A nanobody against an ArsR-type helix-turn-helix protein

The starting design is a nanobody of 123 residues with no reliable predicted position on its target, an HTH arsR-type domain-containing protein. All structures and effects on binding described here come from calculation rather than experiment.

The target, possibly one domain of the full protein, is: MDQKAVMIQEISSFFKVLGDKTRLSLLFLLEEESRNVSELAQALGMEQSAVSHQLKVLKDAKIVKSNRQGKSNYYSLDDGHIFTLLKQVRDHIQEDA

The starting nanobody is: QVQLQESGGGLVQAGGSLRLSCAASGRTDSLIAMGWFRQAPGKEREFVTAINLDPDSANYADSVKGRFTISRDNAKNTAYLQMNSLKPEDTAVYYCAGRDLFVRRRGGEYDYWGQGTQVTVSS

Numbering is sequential along each chain, not by an antibody scheme. CDR1, CDR2 and CDR3 are the nanobody's variable loops, and residues belong to the nanobody unless marked as the target's. Each trial is made from, and compared with, the best design so far.

Trial 1 makes E109A in CDR3, which is predicted to bind better and is kept. The nanobody now takes a definite position, with Ala109 against the target's helical Ala43. A methyl group probably suits this small nonpolar partner better than a carboxylate, which is costly to strip of water.

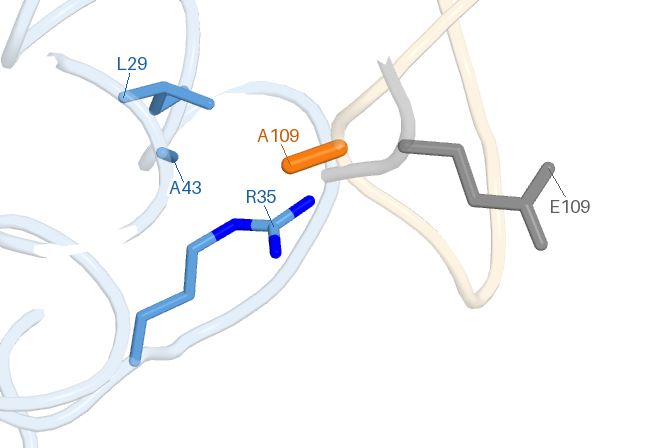
E109A with target Leu29, Arg35 and Ala43, the old side chain in gray, the new in orange and the target's residues in blue. In every panel, a dashed line is a polar contact in that particular model; some don't hold up in repeat predictions, and the text doesn't count them.

Trial 2 combines A33F in CDR1 with N52Q in CDR2, and the modelled interface deteriorates sharply. Both original residues rest against target Leu44, and Asn52 hydrogen bonds to the target backbone at Leu44 and Gly45. Afterwards the nanobody cannot be placed reliably. The larger side chains may overfill a close fit, though their effects cannot be separated. Both are dropped.

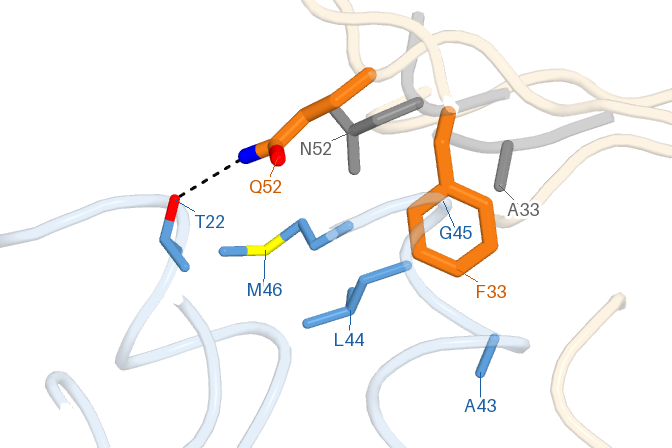
N52Q and A33F with target Ala43, Leu44, Gly45 and Met46.

With L101Y and G107Q in CDR3, trial 3 is predicted to bind far worse. Leu101 lies against target Phe28 and Gly107 grazes target Glu33, whereas the variant has no settled position. Either change could introduce unwelcome bulk or polarity, and neither is kept.

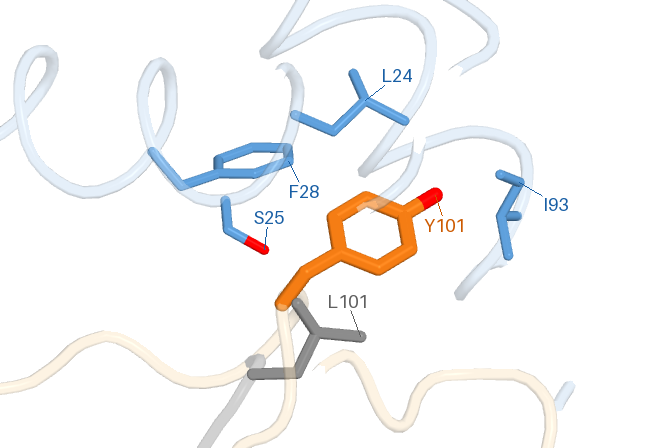
L101Y with target Leu24, Ser25, Phe28 and Ile93.

Trial 4, N59T in CDR2, leaves predicted binding about the same. Asn59 contacts target Ala41, Gln42 and Gly45 and hydrogen bonds to the backbone of target Met46. Threonine lacks that bond but sits against target Gly45 and Met46, so the bond appears dispensable. With nothing gained, Asn59 stays.

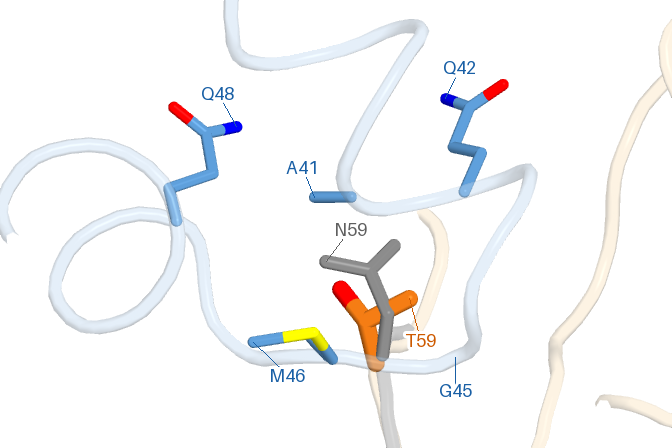
N59T with target Ala41, Gln42, Gly45 and Met46.

In trial 5, S57P in CDR2 makes the modelled interface deteriorate greatly. Ser57 hydrogen bonds to the backbone of Gly45 in a target loop; with proline, no dependable arrangement emerges. Proline removes both the hydroxyl and the backbone NH and restricts the chain's shape, any of which could matter. It is discarded.

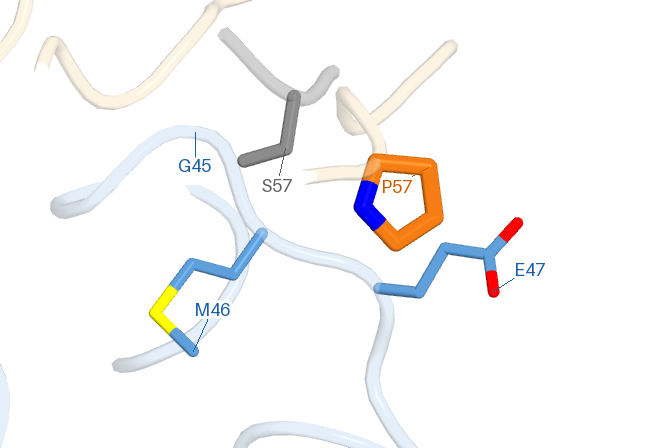
S57P with target Gly45, Met46 and Glu47.

Trial 6 makes S57G at the same position, and predicted binding is essentially unchanged. Glycine also gives up the hydrogen bond, only brushing target Gly45. This suggests that proline's penalty comes from its ring and altered backbone rather than the missing hydroxyl. Ser57 remains.

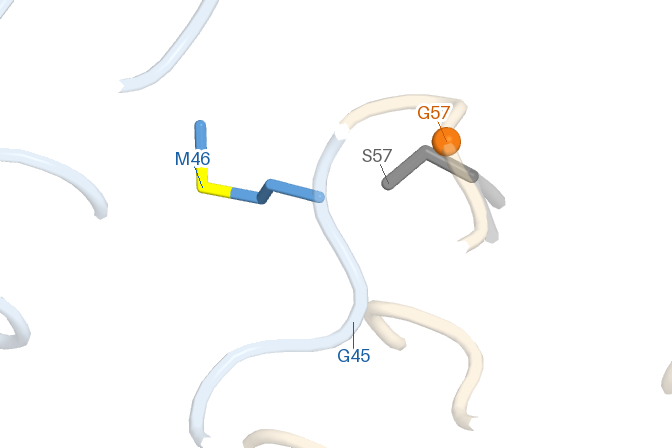
S57G with target Gly45 and Met46.

Trial 7 pairs F102W with R105P in CDR3, and the modelled interface improves. Where Phe102 only skims target Gln94, the broader tryptophan lies against target Arg90, Ile93 and Gln94, and its backbone hydrogen bonds to that arginine. Position 105 trades a marginal contact with target Glu32 for a nonpolar one with target Leu29.

Nearby, Arg104 replaces Arg99 in a salt bridge to target Glu32, and the Gly107 backbone gains hydrogen bonds to target Glu33 and Arg35. A larger ring and a stiffer loop may together seat CDR3 better, but neither change can be credited alone. Both are carried forward.

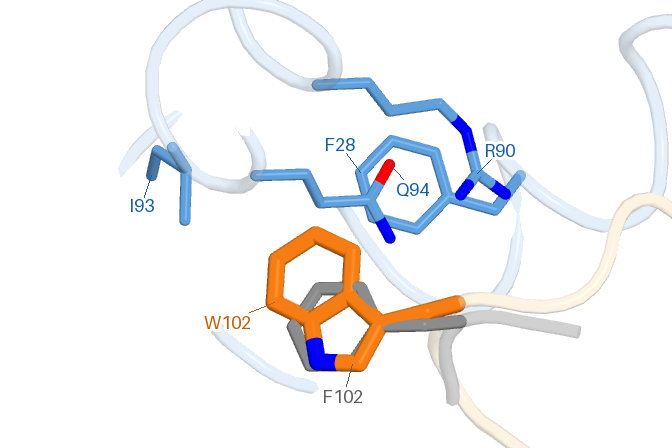
F102W with target Phe28, Arg90, Ile93 and Gln94.

W102L and R104W, in trial 8, give a design predicted to bind worse. Leu102 keeps none of the tryptophan's steady contacts. Trp104 meets target Glu31 and Arg90 and removes a positive charge from beside target Lys87 and Arg90, but forfeits the salt bridge to target Glu32. Gly107 also loses its hydrogen bonds. The losses apparently outweigh any relief from repulsion, and the pair is dropped.

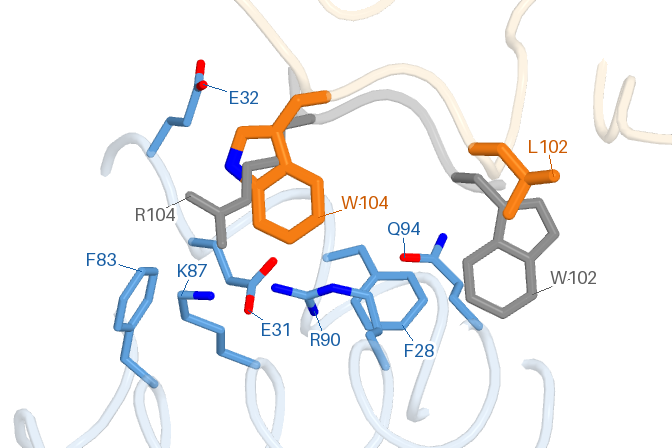
R104W and W102L with target Phe28, Glu31, Glu32, Arg90 and Gln94.

Trial 9 introduces V103K in CDR3, which is predicted to bind better and joins the best design so far. Val103 lightly touches target Arg90, while lysine has no lasting partner, so its own contacts do not explain the gain. The effect may be indirect, since the Pro105 backbone acquires a hydrogen bond to target Arg35.

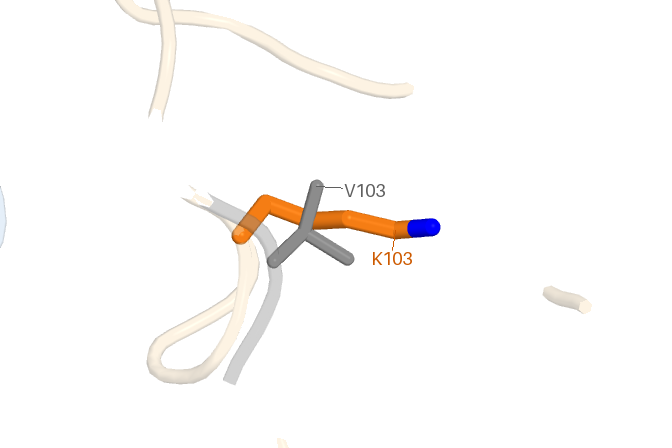
V103K, with no target residue near enough to be drawn.

The modelled interface in trial 10, with R99S in CDR3, deteriorates severely. Arg99 reaches target Leu29, whereas serine only grazes target Ala43. Despite new contacts at Ser57 and Leu101, Ser57 loses its bond to target Gly45 and Trp102 leaves target Gln94. Arginine's length probably helps hold the wider interface in position, and it is retained.

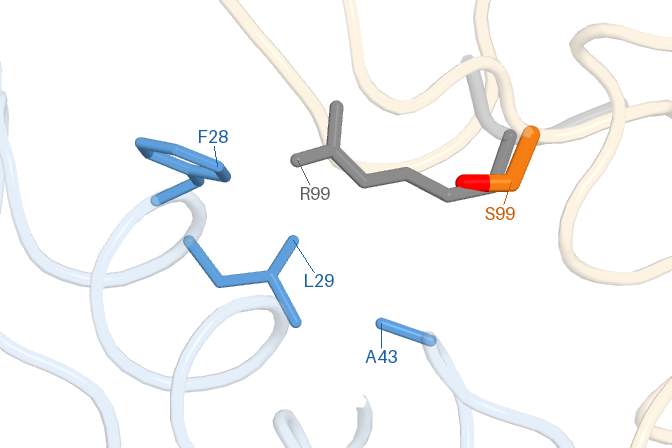
R99S with target Phe28, Leu29 and Ala43.

Trial 11, P105M, is predicted to bind much worse. Methionine contacts target Leu29 and Arg35, but the backbone hydrogen bond to the latter disappears. CDR2 shifts towards target Met46 and Glu47, and Asp54 loses its salt bridge to target Lys21. Proline stays, its rigidity seemingly worth more than a longer nonpolar side chain.

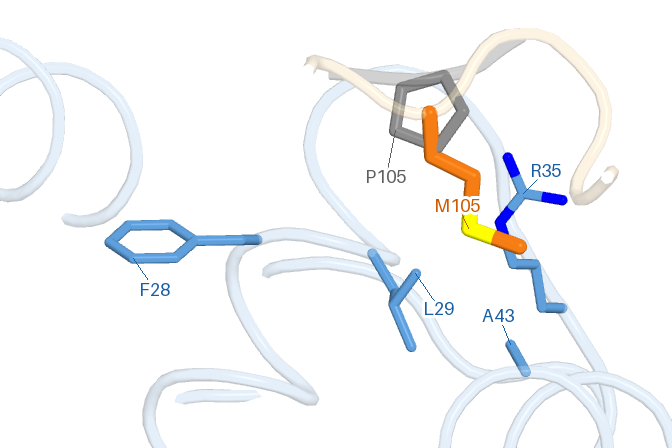
P105M with target Phe28, Leu29, Arg35 and Ala43.

Trial 12 makes G107F, and predicted binding is far worse. Gly107 bonds through its backbone to the target's loop residues Glu33 and Arg35; with phenylalanine, the nanobody has no reliable placement. Such a close approach may leave no room for a ring, and the change is rejected.

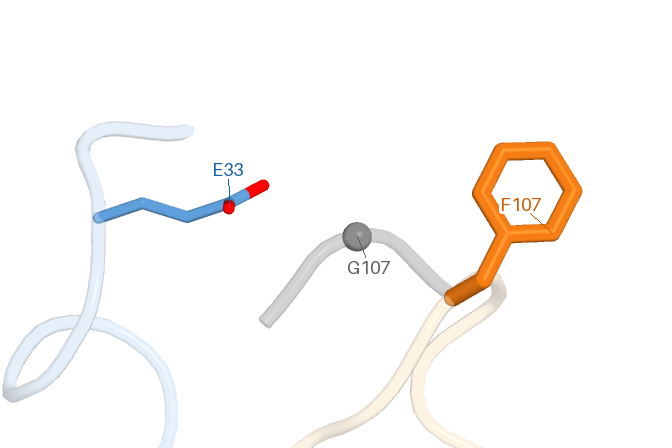
G107F with target Glu33.

With A58P in CDR2, trial 13 sees the modelled interface deteriorate steeply. Ala58 shares a backbone-to-backbone hydrogen bond with target Gly45, while proline merely skims target Gly45 to Glu47. Ser57 also switches its bond from target Gly45 to Glu47. Proline's missing NH or constrained shape likely upsets the pairing of the two backbones, and alanine stays.

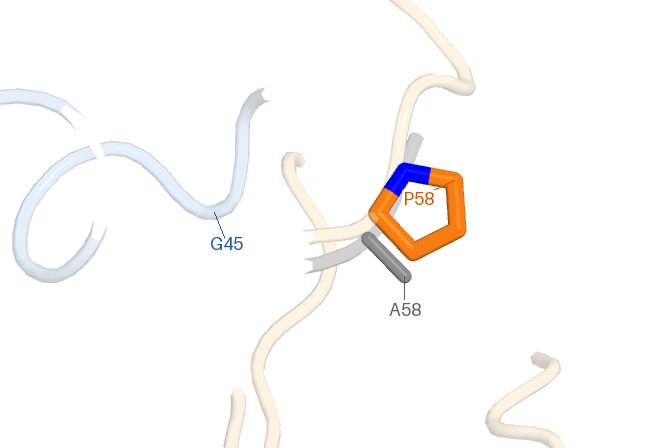
A58P with target Gly45.

Trial 14 places I32E in CDR1 and is predicted to bind far worse. Ile32 has only light contact with target Ser25 and Leu44, yet the glutamate variant finds no definite position. Burying a charge beside leucine is a plausible cost. The change is discarded.

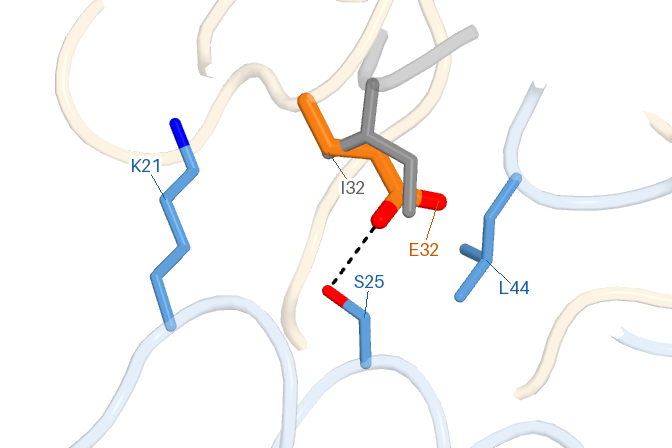
I32E with target Lys21, Ser25 and Leu44.

In trial 15, P55F in CDR2 improves the modelled interface and is kept. Pro55 has no consistent target contact, and phenylalanine only just reaches target Thr22. Elsewhere, Ile32 settles against target Leu44, Asn52 meets target Met46, and Arg99 bonds to the backbone of target Ser25, while Leu101 and Trp102 lose contact with target Phe28 and Gln94 respectively. The benefit may lie in this resettling more than in the new ring's own contact.

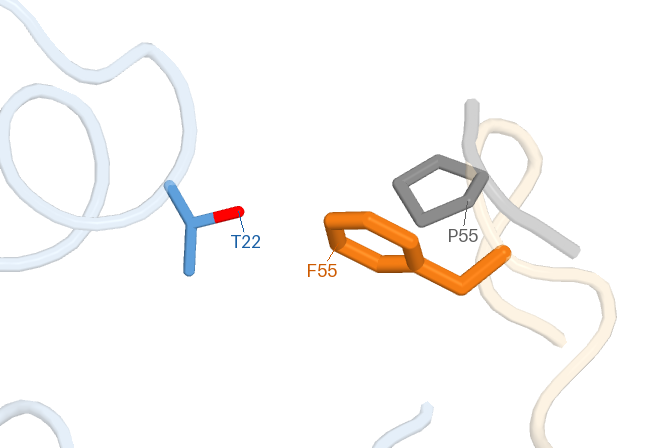
P55F with target Thr22.

Trial 16 makes G107L, which is predicted to bind much worse. Leucine lies against target Arg35 and Glu39 but lacks glycine's backbone bonds. CDR2 forms other contacts as Ser57 and Ala58 lose their bonds to target Gly45. As with phenylalanine, bulk here seems to displace the nanobody, and glycine is retained.

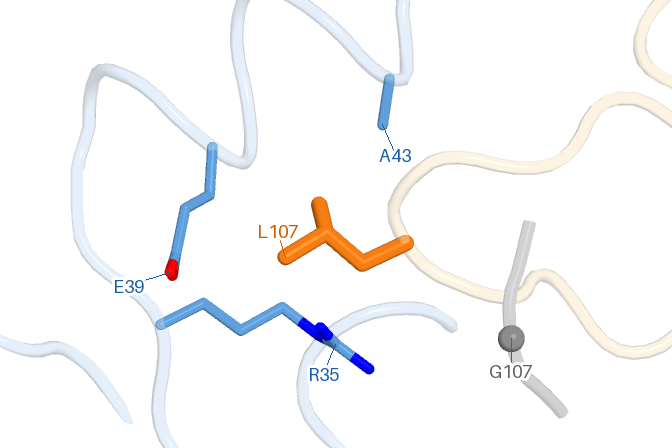
G107L with target Arg35, Glu39 and Ala43, the old binder laid onto the new pose.

Trial 17 combines D29S in CDR1 with G108N in CDR3, and the modelled interface deteriorates. Position 29 has no steady target contact before or after; Gly108 has none either, and asparagine just brushes target Ala43. Ile32 leaves target Leu44, and Arg99 loses its hydrogen bonds to target Ser25, suggesting an indirect cost. Neither change is kept.

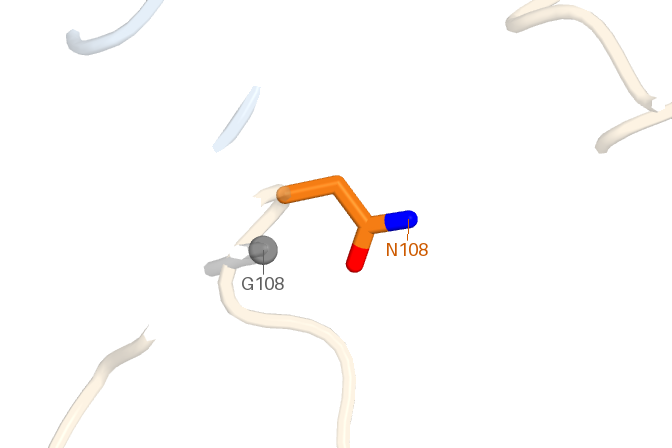
G108N, with no target residue close enough to show.

R104K, in trial 18, is predicted to bind far worse. Arg104 lies against target Phe28, Glu31 and Arg90 and forms salt bridges with target Glu31 and Glu32. Lysine keeps only the bridge to target Glu32, and Trp102, Pro105 and Arg106 also lose contacts. Charge alone appears insufficient where arginine's broad, flat end can serve neighbouring carboxylates at once. Arginine stays.

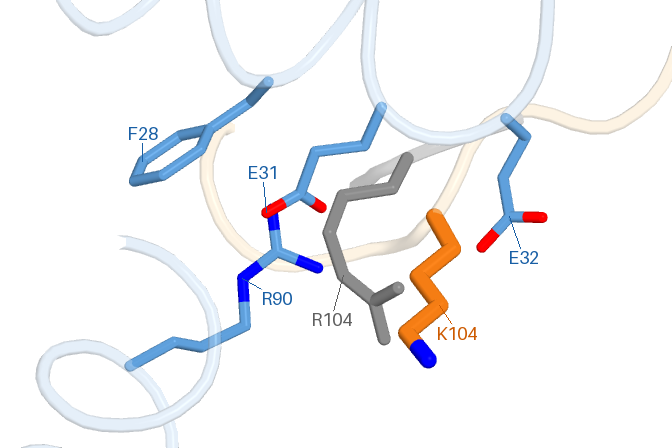
R104K with target Phe28, Glu31, Glu32 and Arg90.

Trial 19 makes G108N alone, which is predicted to bind worse and is dropped. Asparagine again grazes target Ala43, Arg99 loses its bond to the backbone of target Ser25, and Arg104 leaves target Phe28. The change is therefore unfavourable without D29S, perhaps because the loop needs glycine's flexibility.

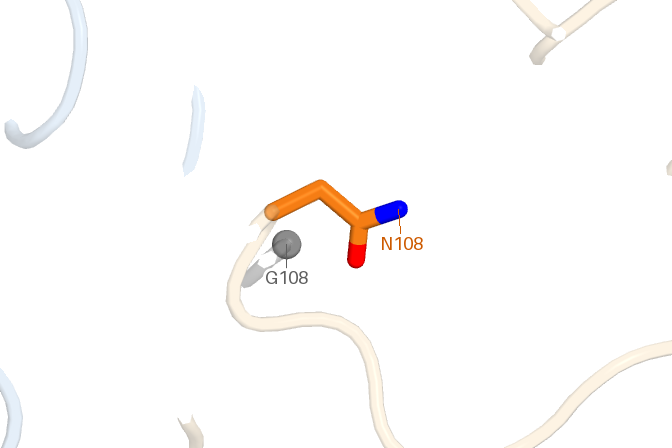
G108N as a single change, with no target residue within drawing range.

The overall best is the design from trial 15, carrying P55F, F102W, V103K, R105P and E109A. It is predicted to bind far better than the start, with a confidently modelled interface.

Its sequence is: QVQLQESGGGLVQAGGSLRLSCAASGRTDSLIAMGWFRQAPGKEREFVTAINLDFDSANYADSVKGRFTISRDNAKNTAYLQMNSLKPEDTAVYYCAGRDLWKRPRGGAYDYWGQGTQVTVSS

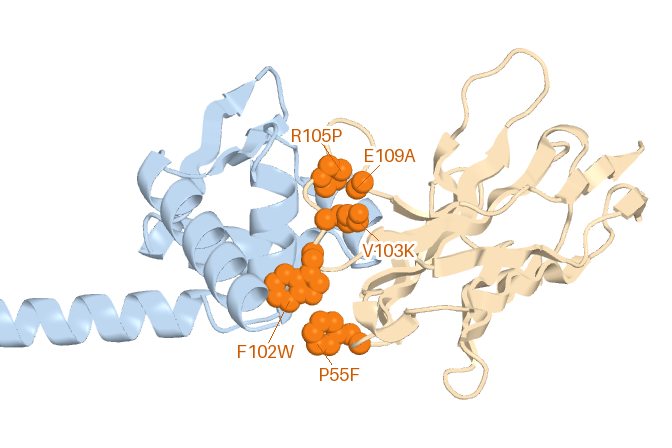
The whole final complex, with the target in pale blue, the nanobody in pale orange and the side chains that differ from the start as orange spheres.

The predictions favor a binder that lies close along two target loops and covers the neighbouring helical surfaces. At the target's Leu44 to Met46, Asn52, Ser57, Ala58 and Asn59 hydrogen bond to the backbone, with glycine tolerated at 57 and threonine at 59. Nonpolar Ile32 and small Ala33 cover target Leu44, and acidic Asp54 pairs with target Lys21. Around target Gln42 and Ala43 sit a small alanine at 109 and the aromatic Tyr110 and framework Phe47, although these two rings, like Asp54, are never varied.

In the rest of CDR3, the predictions favor a long arginine at 99 reaching target Ser25 and Leu29, and another at 104 bridging target Glu31 and Glu32, with Arg106 also pairing with the latter. Proline at 105 and glycine at 107 present their backbones to the target loop at Glu33 and Arg35. Leu101 by target Lys21 and Ser25 and Trp102 on target Phe28 add nonpolar surface, though both are tested only in paired changes. Phe55 and Lys103 are favored despite little direct contact. The predictions disfavor proline at 57 or 58, glutamate at 32 or 109, bulk at 107, asparagine at 108, serine at 99, methionine at 105, and even the conservative lysine at 104.